# A minibinder against a YopX domain protein

The target, a YopX protein domain-containing protein from the Parcubacteria group: MKTIRTKSTKKGRDVSIVGEPINFRGIIYAPVNEQGVIFLFSKVHDDLGIKIEGIQQAYPDARGRRFNGRGWVEERIEFEYKASDFQTHGHDIEKCDIIVCWINDWQDCPIEVIELKNIIKEISK

The starting design, a 63-residue minibinder: QRKPSRRTRLKRLIAKNFVKNLLRQFRIYKKNGKKSRYARLFKGMTEEEAEKEAKEMEKELLQ

Predicted complex (target, then binder):
Amino acid sequence: MKTIRTKSTKKGRDVSIVGEPINFRGIIYAPVNEQGVIFLFSKVHDDLGIKIEGIQQAYPDARGRRFNGRGWVEERIEFEYKASDFQTHGHDIEKCDIIVCWINDWQDCPIEVIELKNIIKEISK
Amino acid sequence: QRKPSRRTRLKRLIAKNFVKNLLRQFRIYKKNGKKSRYARLFKGMTEEEAEKEAKEMEKELLQ
């Protein structure tokens, strides 16, 4: 379901749109955009074993660090609402290591995708 | 019998996702010659060798 943002009315307010209820670690509703995905990721990055070394305005959005079975390696992270938005935005796949998203709609993505909907489900079991 | 803890279940999910992605990147590298950050690891490997390496990395992730 796409996020809907209407134009301002007489009172100049947008209609508030929220995601499905998740009630997860103080977050009541699921992300409806990239910023919501970033915020939810902040609640689970430790569970994923990903240390955050930096956040930036430029692509990719974040620098992480993770043990890969051989050493602690930098992970360049991009946040998307849907994994396929990565392609729509024209991001260079060779400059990113992980897509963190709410919904993974990109089968056979050539880089790692972490779908937060599945992650919080697994944590909450 | 002991149920796996939340932490253990999540570690298994993460390790399986990592292995799946690593082997997918191997196959793409071999098929297209496309550069990846794992190119040095993959150089000279057969698919069988890549599968063995991925299993060893998975074991280390699960310890």

The site includes a helical face around the target's E122 and I123, a strand and loop from R66 to R70, and the stretch from D108 to V113. Binder helix 1 runs from the helical face to that stretch, and helix 3 lies against the R66–R70 segment. From a binder loop, R37 reaches the target's acidic E75 and D97.

All structures and effects here are predictions, and none rests on a binding measurement. Each variant is made from the best design so far and compared with it.

## The R70 loop and the helical face

Variant 1 makes the edit E53R, and predicted affinity decreases. In helix 3, E53 forms a salt bridge with the target's R70. Arginine instead packs on the target's G69 and hydrogen-bonds to its backbone, and the pose shifts. The new contacts apparently do not repay the lost charge pair.

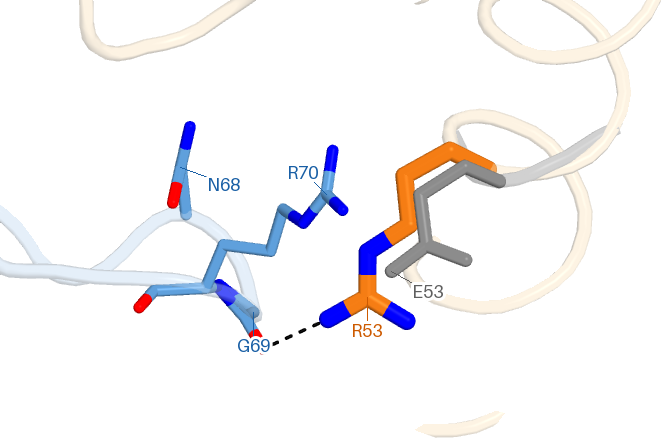
E53R near the target's N68, G69 and R70, with the old binder laid onto the new pose, the old side chain gray, the new one orange and target residues blue. Throughout, dashed lines are the polar contacts of just the one model drawn; the discussion ignores those that don't recur across predictions.

Variant 2 combines L13F and E60L and scores above the starting design. In helix 1, F13 rests on the target's E122, as leucine did. In helix 3, L60 keeps glutamate's contact with the target's G69 and adds R70. Charged side chains have nonpolar stems that hydrophobic groups can cover, which may explain the gain, though neither edit is isolated. Both are carried forward.

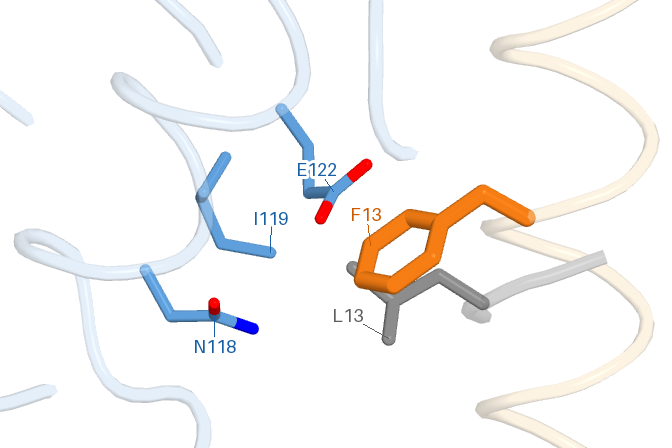
L13F with the target's N118, I119 and E122.

With N21W, variant 3 scores below the best design so far. N21, midway along helix 1, packs against the target's E112. Tryptophan also reaches I111, but the binder's F18 loses the target's R66 and N68. The bulky ring may gain local contact at the expense of the fit nearby.

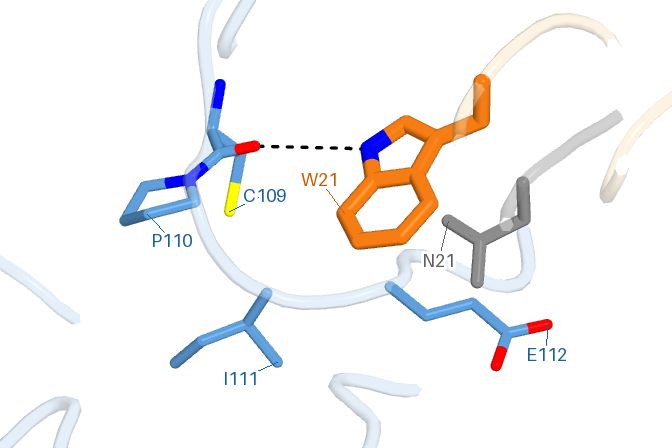
N21W with the target's C109, P110, I111 and E112.

Variant 4 pairs Q25E with E53R, and predicted affinity decreases sharply. Beforehand, Q25 in helix 1 lies on the target's I111 and E53 pairs with R70. The variant cannot be placed reliably, so its contacts are unknown. Each edit could bring like charges together, E25 near the target's E112 and R53 near R70.

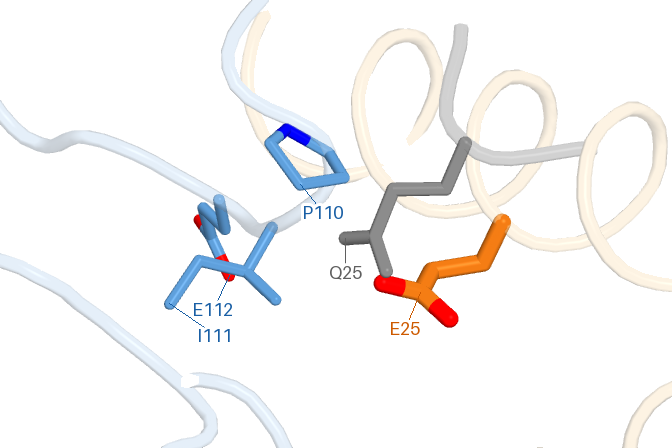
Q25E with the target's P110, I111 and E112.

F13H and E53D put variant 5 far below the best design so far. Histidine holds no lasting contact where phenylalanine covered the target's E122. The shorter D53 preserves the salt bridge, although the binder's L60 leaves R70. Suspicion falls on position 13, but the effects cannot be separated.

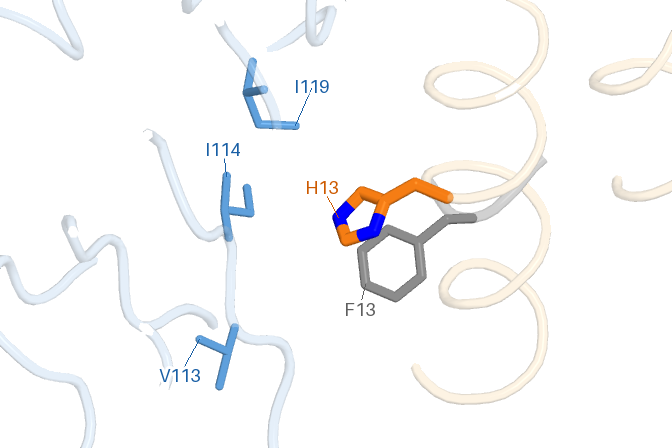
F13H with the target's V113, I114 and I119, the old binder laid onto the new pose.

Predicted affinity decreases in variant 6, which carries F13T and N21A. T13 still touches the target's E122 and A21 still touches E112, so the pattern of contacts does not explain the decline. The smaller side chains may simply bury less surface.

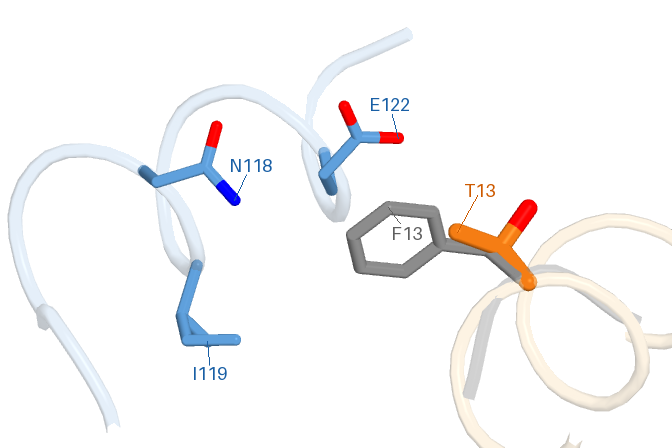
F13T with the target's N118, I119 and E122.

Variant 7, M57L, scores about level with the best design so far. This helix 3 position trades packing on the target's N68 for packing on R70. Either hydrophobic side chain seems adequate, and methionine stays.

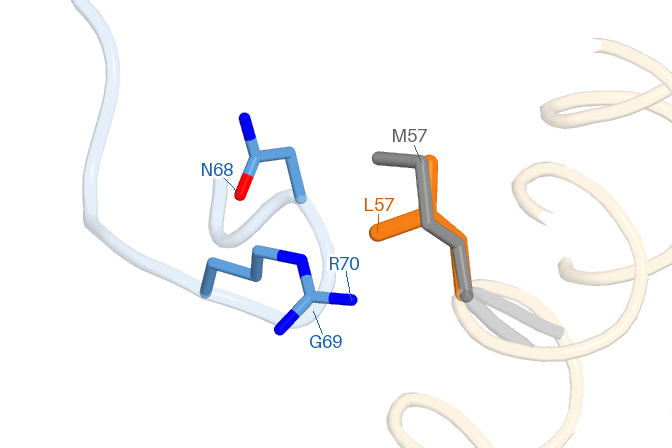
M57L with the target's N68, G69 and R70.

Variant 8 introduces S36D and L61F, with a large decrease in predicted affinity. S36, in the binder loop, has no persistent partner, while L61 in helix 3 sits on the target's F67, N68 and G69. No dependable pose emerges after the edits. Aspartate may be repelled by the acidic surface near the loop, or phenylalanine may be too large for leucine's place.

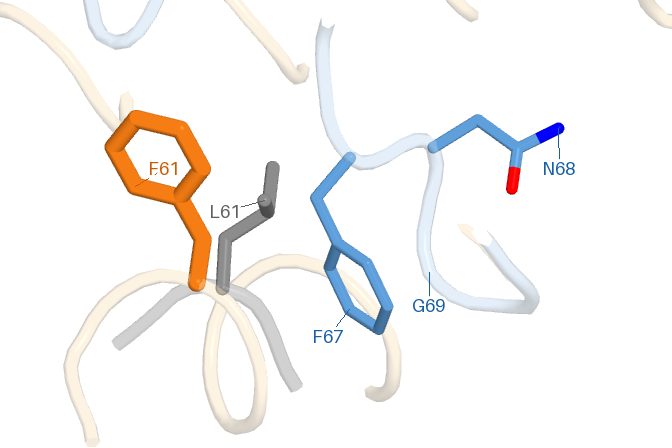
L61F with the target's F67, N68 and G69.

F13N alone places variant 9 far below the best design so far. Asparagine hydrogen-bonds to the target's E122 in place of the ring's packing, and the binder's F18 and Q25 lose their packing on the target's R66 and I111. Together with the histidine and threonine variants, this suggests that position 13 benefits more from nonpolar bulk than from a polar partner for the glutamate.

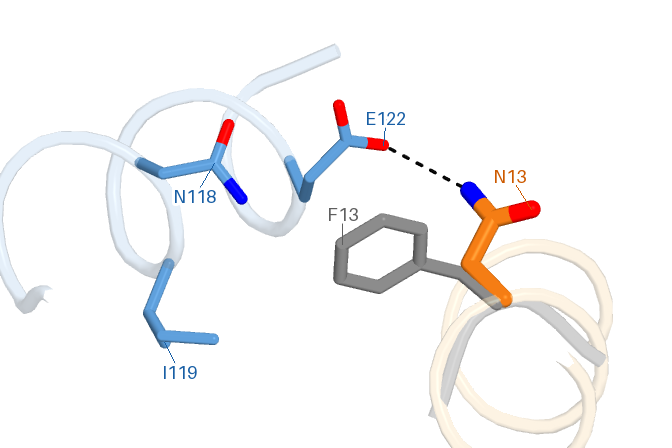
F13N with the target's N118, I119 and E122.

## Around P110 and R66

Variant 10 joins I28T to E53R, and predicted affinity decreases steeply. The edits replace a helix 1 isoleucine lying on the target's P110 and the glutamate paired with R70. The resulting pose is too uncertain to interpret. Since E53R is unfavorable by itself, this says little about threonine.

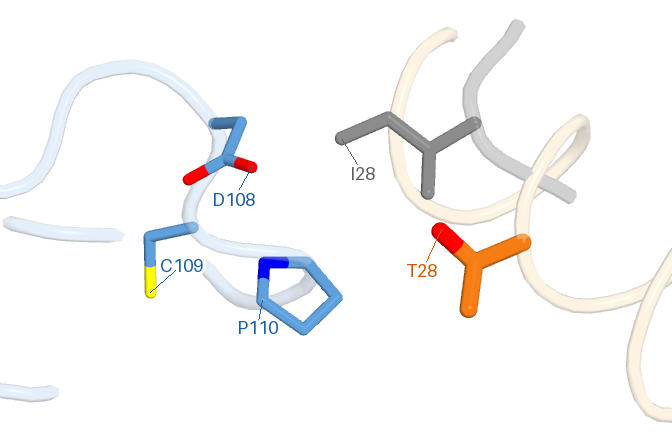
I28T with the target's D108, C109 and P110.

In variant 11, F18R brings a large increase in predicted affinity. F18, in helix 1, packs on the target's R66 and N68. Arginine keeps the R66 packing and adds a hydrogen bond to the backbone of the target's F67, while the binder's I28 gains contact with D108. Two positive charges now sit close together, but arginines can stack, and the backbone bond plausibly outweighs their repulsion. R18 is carried forward.

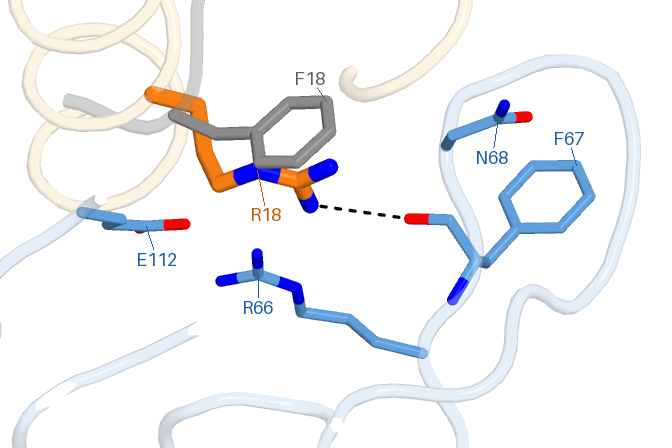
F18R with the target's R66, F67, N68 and E112.

Variant 12, with I28T and K59R, scores below the best design so far. Threonine gives up isoleucine's hold on the target's D108 and P110, and position 59 in helix 3 has no stable contact before or after. The binder's R37 also rearranges, leaving the target's E74 and E75 for the backbone of I93 and C96. Either loss could contribute.

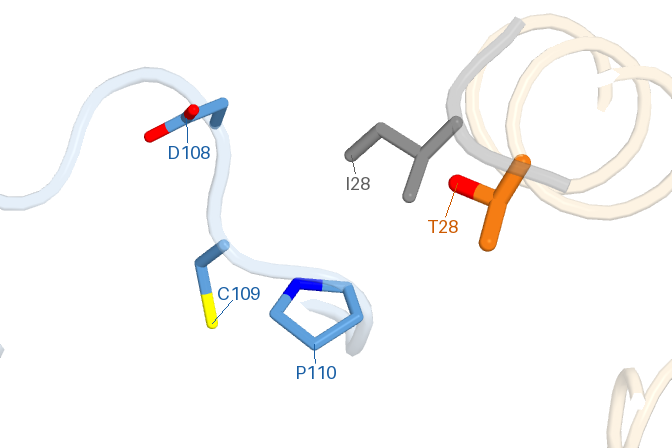
I28T with the target's D108, C109 and P110.

## The acidic patch and the flanks of the site

R37H and L60D sharply decrease predicted affinity in variant 13. R37 forms salt bridges with the target's E75 and D97 and a hydrogen bond to the E74 backbone. Histidine, shorter and mostly uncharged, contacts E94 and I111 instead. D60 keeps the target's G69 but loses R70. The lost salt bridges are a likely cause, although the aspartate may share responsibility.

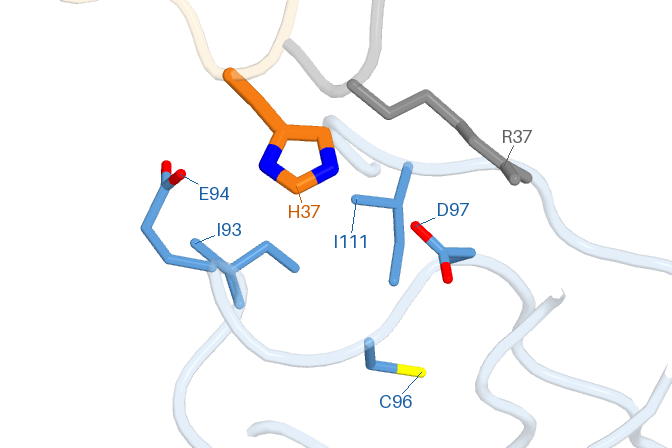
R37H with the target's I93, E94, C96, D97 and I111, the old binder laid onto the new pose.

Variant 14 carries R18F and L60M and scores far below the best design so far. Phenylalanine returns to the target's R66 and N68 and cannot supply the bond to the F67 backbone. Methionine touches G69 but, unlike leucine, not R70. Undoing the gain of variant 11 could account for much of the drop.

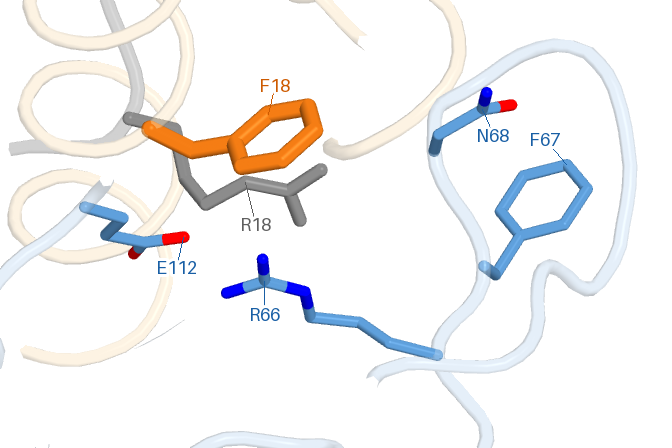
R18F with the target's R66, F67, N68 and E112.

For variant 15, I28T and S36T, predicted affinity increases. T28 loses the target's D108 but stays on P110. T36, a methyl group larger than the unengaged serine, packs on P110 and I111. The binder's N21 also gains a hydrogen bond to the V113 backbone, and its K34 reaches the target's I93. Given the earlier I28T variants, the closer fit of the binder loop may be the cause, but S36T is never tested alone. Both edits are carried forward.

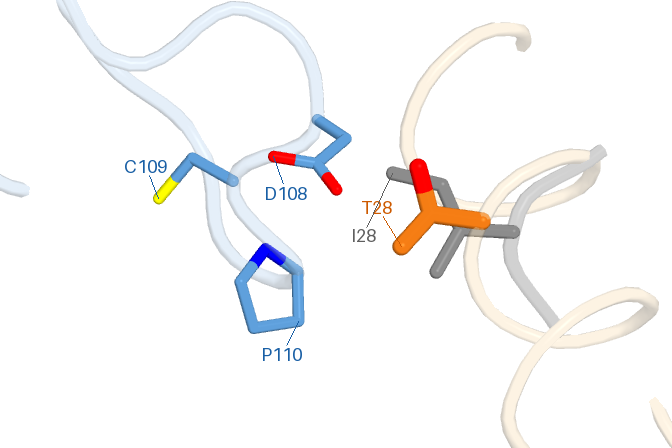
I28T with the target's D108, C109 and P110.

Variant 16, R18A, scores below the best design so far. Alanine reaches neither the target's R66 nor the F67 backbone, and the binder's K34 and K35 lose the target's I93 and E94. Removing the like charge brings no net benefit, which supports the view that arginine's contacts outweigh it.

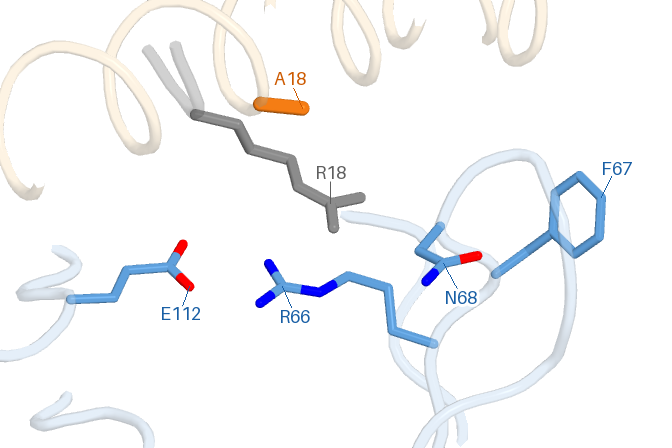
R18A with the target's R66, F67, N68 and E112.

Variant 17 combines I14V and L60G, leaving predicted affinity essentially unchanged. In helix 1, valine keeps isoleucine's contact with the target's L48. Glycine gives up leucine's packing on G69 and R70 and only grazes F67 and G69. Unless the edits offset each other, that packing adds little here. Neither edit is kept.

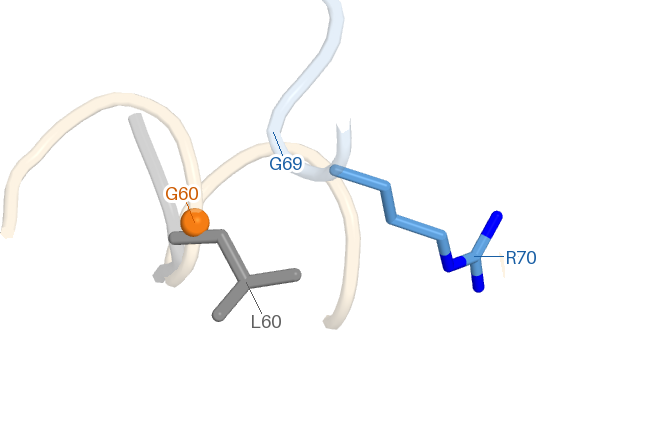
L60G with the target's G69 and R70.

## The whole interface

The best design overall is variant 15, carrying L13F, F18R, I28T, S36T and E60L. It scores far above the starting design, and its interface is predicted with confidence.

Its sequence: QRKPSRRTRLKRFIAKNRVKNLLRQFRTYKKNGKKTRYARLFKGMTEEEAEKEAKEMEKLLLQ

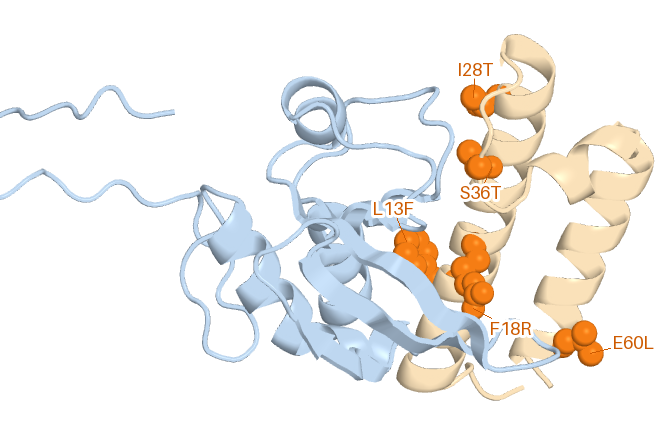
The final complex, with the target pale blue, the binder pale orange and side chains that differ from the start as orange spheres.

The predictions favor a large nonpolar side chain at binder position 13, covering the target's E122, and arginine at 18, lying against R66 and bonding to the F67 backbone. They favor an acid at 53 for the target's R70 and, on less isolated evidence, arginine at 37 for E75 and D97. Threonines at 28 and 36 together suit the surface at P110 and I111. Binder positions 14, 57 and 60 appear more tolerant.

The clearest things to avoid are asparagine at 13, alanine or phenylalanine at 18, tryptophan at 21 and arginine at 53. Acids at 25, 36 or 60 and phenylalanine at 61 are also suspect, but appear only alongside other edits.